# A minibinder against a Solimonas DUF3293 protein

How can a small helical protein hold a surface that offers a loose chain end, a helix rich in small side chains, and a tryptophan in a loop? Such a site calls for covering nonpolar atoms while leaving polar groups with partners. That was the problem posed by the DUF3293 domain-containing protein from Solimonas. All the structures here are models, and every verdict on binding was calculated from them, not measured.

Target sequence: MTNGDTLETAYRLARYRIELPSGAFERRIGAVDPAHDDALRAAGCRRHWTLISACNPGSVALPAADNDARHAALQRELDARAWAYADSLADADDGSWPERGYCVFDADLHDIAALAQAFGQSALVHGQLGDAPQLIWTPGPKTDR

Starting binder, 83 residues: SKTPYERQVEVFEELYQMVKDYIEEERESLLESGASEEEIDEVEQLLEDVREELYAKSAEENMSPKVIARMFDSVIDAVEALR

Computed backbone of the complex, before any changes:
Amino acid sequence: MTNGDTLETAYRLARYRIELPSGAFERRIGAVDPAHDDALRAAGCRRHWTLISACNPGSVALPAADNDARHAALQRELDARAWAYADSLADADDGSWPERGYCVFDADLHDIAALAQAFGQSALVHGQLGDAPQLIWTPGPKTDR
Amino acid sequence: SKTPYERQVEVFEELYQMVKDYIEEERESLLESGASEEEIDEVEQLLEDVREELYAKSAEENMSPKVIARMFDSVIDAVEALR
């Protein structure tokens, strides 16, 4: 067991709501969803998608106003990279602990992981179209090489 | 209709049990690596101290599962330090 194992358990408890032109979809890490994959394709996603958030860096809760400012800053960074994206939300089944984010289409995984790290995020949710989404760890400040 | 306290307790009790089981599963390996029974018992006590801190914090805060998970970092680091 590593520190990542407890954190992964926390990530797997989340539901991920993604707002597409055709409607909203709920995803879970490790679960396939052909209807969501079809909606992603219709929205212009060609190969893969990544959920990224700027909220609560280092898993330390911030006030809502601070998270809103970080969310806006992340949006500017996505726009600067000309990546297509949709709005996303991670929360508990009862709506607790909401974290706003973006579902980013076809971003180079290394580039979006570096961006997530710059926003203090430990992990991303990443899915190839047709597959179950998986947790991807960002390069962390941990000493491991 | 669970309260924020009850939700937090539900989350950290699951994580606590994971870490507790991990220490017990690794006990023989840790002893073989040169750790003493006393050193392993101290790590188990650290886990109990974290659990008590989580009870106290859950009464005052509304911690997310990720925030709660980070509270176990010191215990997992202490186990690795015994290897």
């Amino acid at each position: 067991m590593t520190n990542g194992d407890t954190l992964e358990t926390a990530y797997r408890l989340a539901r991920y709501r993604i707002e597409l032109p055709s409607g909203a979809f709920e995803r879970r890490i490790g679960a396939v969803d052909p209807a969501h994959d079809d909606a992603l394709r219709a929205a212009g996603c060609r190969r893969h998608w990544t959920l990224i958030s700027a909220c609560n860096p280092g898993s330390v809760a911030l006030p809502a106003a601070d998270n809103d400012a970080r969310h806006a800053a992340l949006q500017r960074e996505l726009d600067a990279r000309a990546w297509a994206y949709a709005d996303s939300l991670a929360d508990a089944d009862d709506g607790s602990w909401p974290e706003r984010g973006y579902c980013v289409f076809d971003a180079d995984l290394h580039d979006i992981a570096a961006l997530a790290q710059a926003f203090g995020q430990s992990a991303l949710v990443h899915g190839q179209l047709g597959d179950a989404p998986q947790l991807i760890w960002t390069p962390g400040p941990k000493t491991d090489r | 209709s669970k309260t924020p306290y009850e939700r937090q307790v539900e989350v950290f009790e699951e994580l606590y049990q994971m870490v507790k089981d991990y220490i017990e599963e690794e006990r023989e390996s840790l002893l073989e690596s040169g750790a003493s029974e006393e050193e392993i018992d101290e790590v188990e006590q650290l886990l109990e101290d974290v659990r008590e801190e989580l009870y106290a914090k859950s009464a005052e805060e509304n911690m997310s599962p990720k925030v709660i998970a980070r509270m176990f970092d010191s215990v997992i680091d202490a186990v690795e330090a015994l290897r």

The binder laid its first and third helices along the target's N-terminal stretch, from M1 to L13, while the loop before helix 3 met the target's W97. Each mutant was built on the running best and compared with it.

## The N-terminus and the edges of the site

The first mutant, Y22Q/I76A, was predicted to improve binding. In binder helix 1, glutamine stayed against the target's M1 but gave up tyrosine's hydrogen bond to that backbone. In helix 3, alanine reached the target's M1, T2 and N3, as isoleucine had. The binder's M18 moved from M1 to the target's D5 and T6, and its V19 picked up M1. Smaller side chains may have let the chain end settle, though this pair alone could not show which mutation mattered. It became the running best.

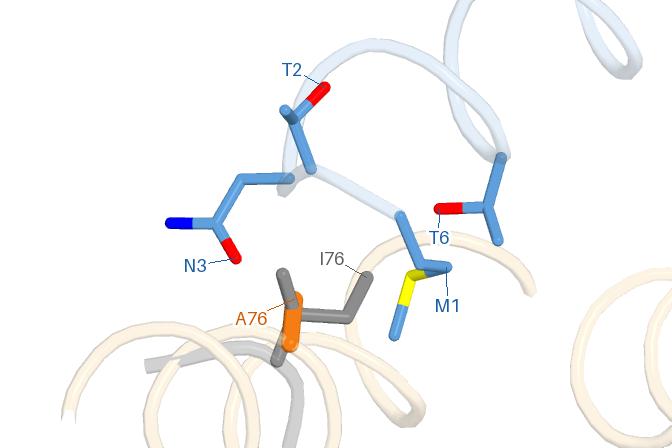
I76A beside the target's M1, T2, N3 and T6, with the old side chain gray, the new one orange and target residues blue. Only one of the repeated predictions is pictured each time, with dashes for its possible hydrogen bonds; the discussion ignores those that don't recur across predictions.

V67T, in helix 3, left predicted binding essentially unchanged. Valine had only grazed the target's S59, whereas threonine hydrogen-bonded to its backbone. A bond at an exposed edge may merely replace one to water. Valine stayed.

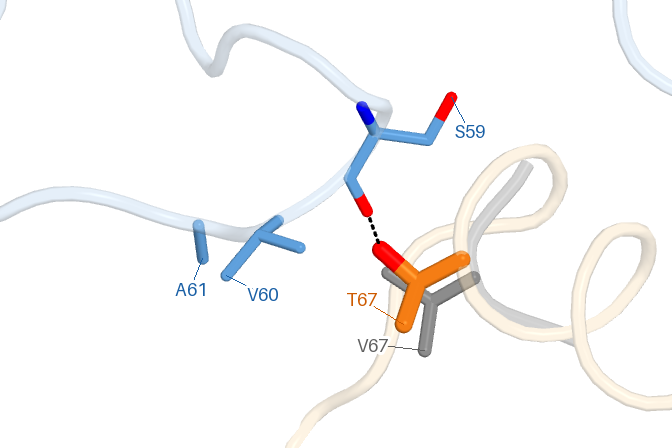
V67T with the target's S59, V60 and A61.

With E14I, in helix 1, the modelled interaction got stronger. Glutamate had brushed the target's T9 and L13, and isoleucine brushed only T9, so direct contact did not explain the gain. Further along, however, the binder's R7 gained a hydrogen bond to the target's S96, its V11 met W97, and its M63 backbone bonded to W97. Removing a charge may have helped this region seat. E14I joined the running best.

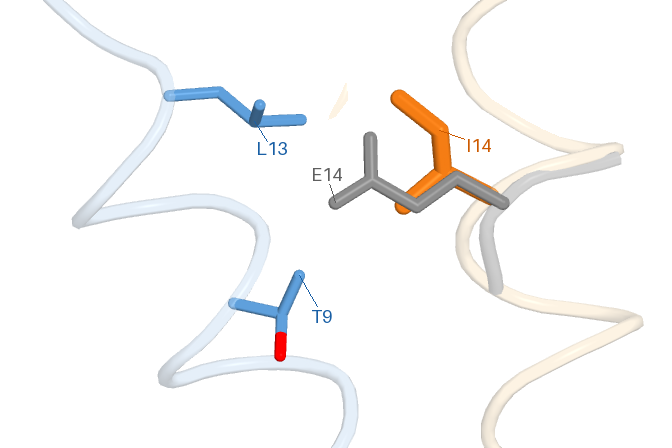
E14I near the target's T9 and L13.

## Along the third helix

A76I was computed to be unfavorable. Isoleucine added the target's T6 to alanine's contacts, but the binder's A69 lost its backbone hydrogen bond to T6, F72 lost T6 too, and V75 left the target's M1. The branched side chain seemed to prop the surfaces apart. This reversal suggested that I76A had contributed to the first gain.

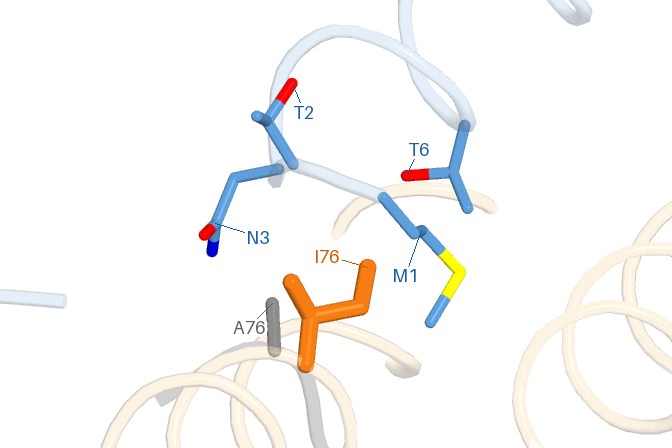
A76I among the target's M1, T2, N3 and T6.

P65L was predicted to impair binding severely. Proline, at the start of helix 3, had nestled against the target's A10 and W97, while leucine traded A10 for A14. The binder's R7 lost its salt bridge to the target's D94 and its contact with W97, and the binder's N62 lost its backbone bond to W97. New contacts from the binder's Q8 and F12 to that tryptophan suggested a rearranged, poorer fit.

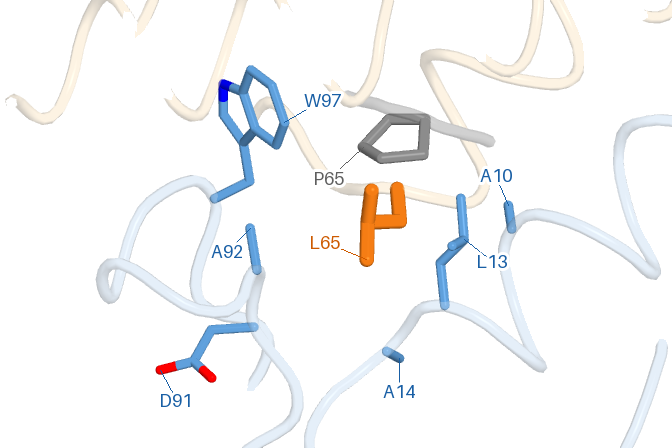
P65L with the target's A10, L13, A14 and W97.

For D77T, the modelled interaction got weaker. Aspartate had just reached the target's N3, and threonine made no lasting contact. So small a loss hardly explained the result.

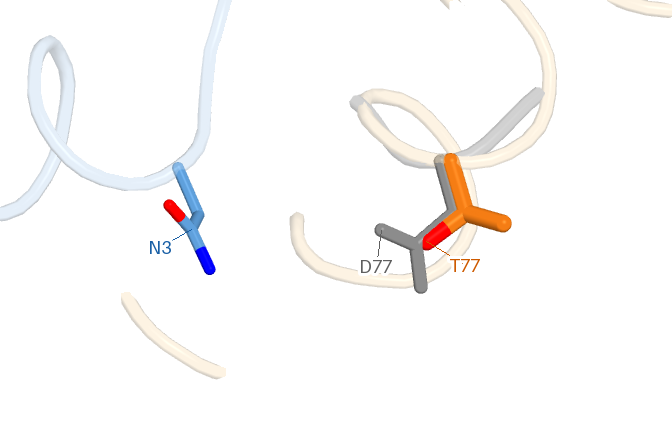
D77T near the target's N3.

Q22Y/R70H was predicted to bind about as well as the running best. Tyrosine regained its hydrogen bond to the target's M1 backbone, while the binder's E26 lost its own, and V75 and A76 left M1. At position 70, arginine had skimmed the target's L7, G58 and S59; histidine leaned on L7 and bonded to S59. Gains and losses may have cancelled, and neither mutation was kept.

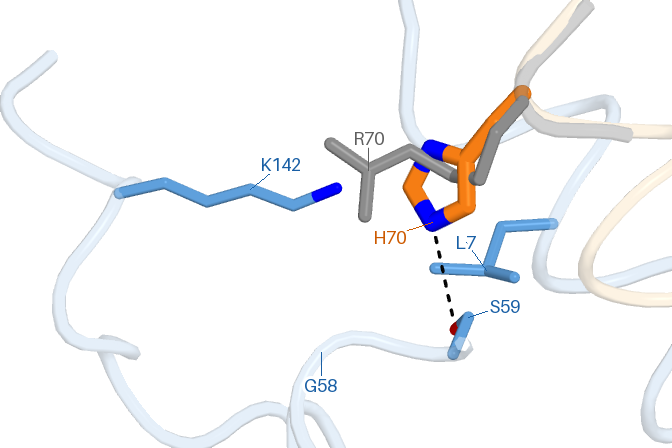
R70H with the target's L7, G58 and S59.

D73S was computed to be neutral. Serine loosened aspartate's contact with the target's N3, while the binder's M18 gained the target's T9. The acid appeared dispensable, but with no advantage to serine it stayed.

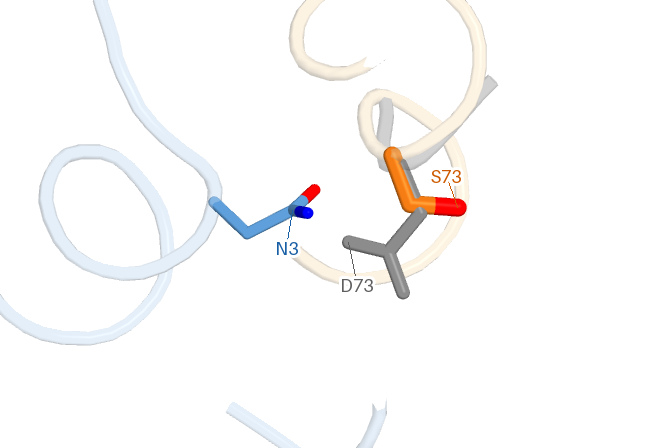
D73S beside the target's N3.

The mutant P65L/D73S was predicted to bind far worse. Serine now hydrogen-bonded to the target's N3, but leucine again shifted from the target's A10 to A14, and the binder's R7 lost hold of the target's S96 and W97. Given the single mutants, leucine was the likely cause.

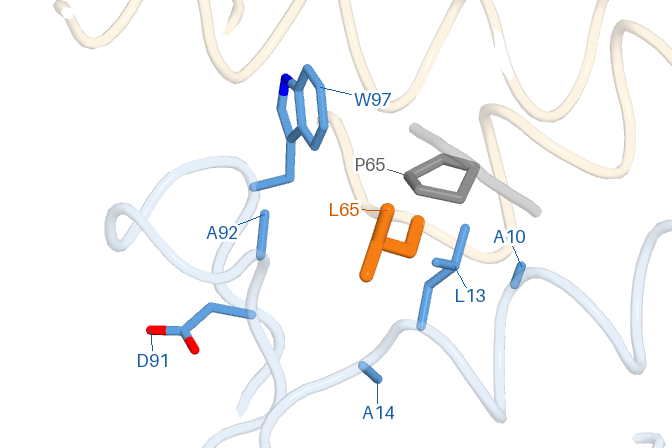
P65L, from P65L/D73S, with the target's A10, A14 and W97.

R70H/A76I was predicted to impair binding. Histidine rested against the target's L7 without bonding to S59. Isoleucine again reached the target's T6 as the binder's A69 and F72 let go of it, the pattern seen with A76I alone.

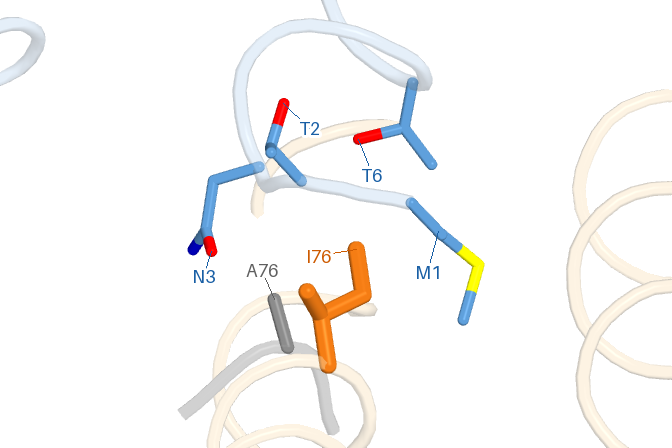
A76I, from R70H/A76I, with the target's M1, T2, N3 and T6.

With P65L/A76I, the modelled interaction got much weaker. Leucine kept the target's A10 and W97 and added A14 and A92, while isoleucine added T6. Yet the binder's N62 lost its hydrogen bonds to W97, and its E26 lost the bond to the target's M1. The larger side chains touched more of the target, apparently at their neighbors' expense.

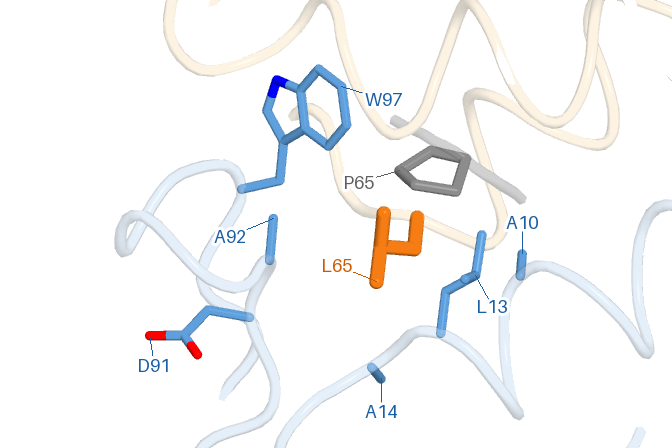
P65L, from P65L/A76I, with the target's A10, A14, A92 and W97.

R70H on its own made no appreciable difference to predicted binding. Histidine replaced arginine's glancing contacts with a hydrogen bond to the target's S59. As with V67T, bonding to this loop seemed to earn little, and arginine remained.

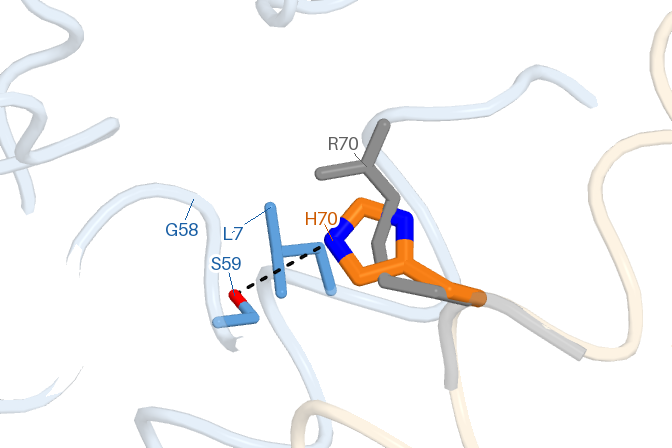
R70H with the target's L7, G58 and S59.

D73S/A76I was computed to be unfavorable. Serine bonded to the target's N3, and the binder's R70 to the target's G58 backbone. But isoleucine once more met the target's T6 while the binder's A69 and F72 lost it, which again pointed to crowding at position 76.

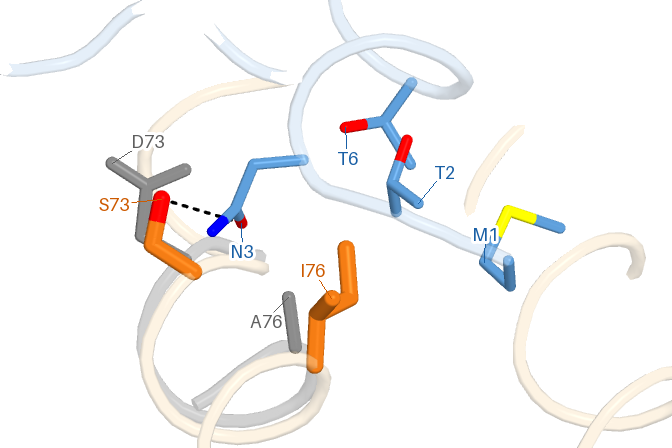
D73S and A76I with the target's M1, T2, N3 and T6.

## The first helix and the target's acidic residues

V11F was predicted to bind worse. Valine in helix 1 had touched the target's W97, whereas phenylalanine lay across the target's T9, A10 and L13 instead. The binder's N62 and M63 each lost a hydrogen bond to W97, so the ring probably disturbed the loop's grip.

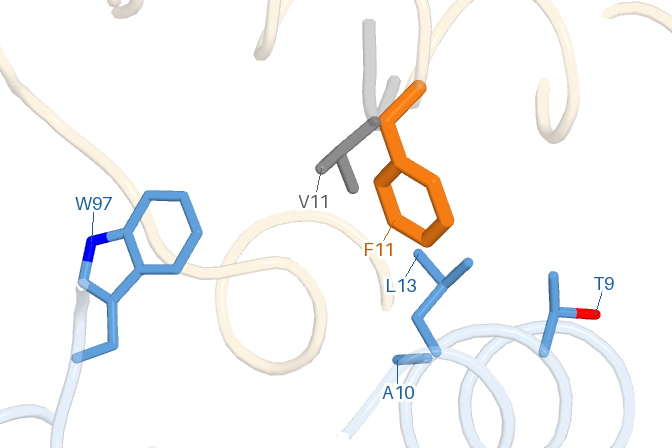
V11F with the target's T9, A10, L13 and W97.

After Q22E, the modelled interaction was about as strong as before. Glutamate kept the contact with the target's M1 but brought a like charge near the target's D5, while the binder's V79 gained M1. Any repulsion seemed mild or offset, and glutamine was retained.

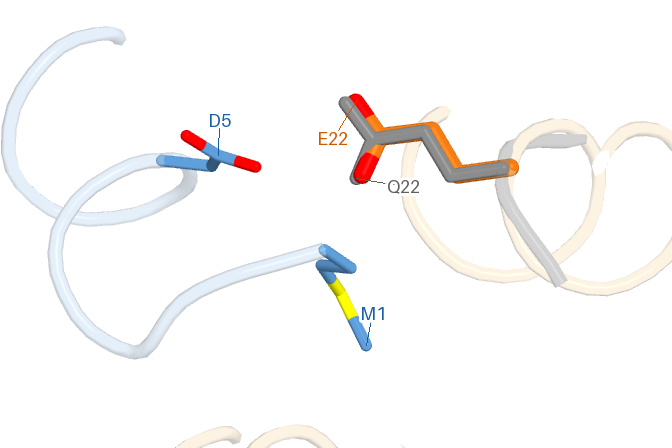
Q22E near the target's M1 and D5.

K66T, in helix 3, was predicted to impair binding. Threonine preserved lysine's contacts with the target's L7 and Y11 but, being short and neutral, could not form the salt bridge to the target's E99. The binder's R7 also lost its bond to the target's S96. The missing charge pair was the simplest explanation.

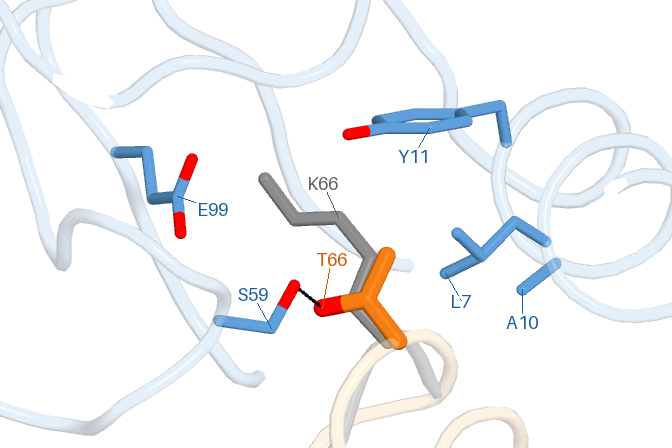
K66T with the target's L7, Y11 and E99.

## What the target asks of a binder

The best design overall was E14I/Y22Q/I76A, predicted to bind far better than the start, with a confidently modelled interface.

Final sequence: SKTPYERQVEVFEILYQMVKDQIEEERESLLESGASEEEIDEVEQLLEDVREELYAKSAEENMSPKVIARMFDSVADAVEALR

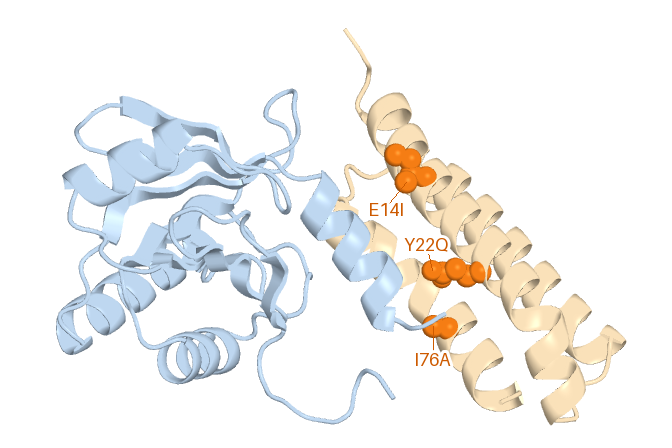
The final complex, with the target pale blue, the binder pale orange and the side chains changed from the start as orange spheres.

The predictions favored a compact fit around the target's W97: proline at binder position 65, valine at 11, and hydrogen bonds from N62 and the M63 backbone. On either side, long positive side chains suited the target's acids, with R7 facing D94 and K66 facing E99, although only the lysine was tested by mutation.

Along the target's N-terminal stretch, they favored alanine at binder position 76, which appeared to leave A69 and F72 room to meet T6. The binder's L15, M18, V19 and V75 supplied further nonpolar cover. Isoleucine was preferred to glutamate at 14, and aspartate to threonine at 77, for reasons the direct contacts left unclear. Positions 22, 67, 70 and 73 tolerated the substitutions tried.

The predictions argued against added bulk at 11, 65 and 76, and against giving up the charge at 66. Extra hydrogen bonds to the target's S59 brought no computed gain.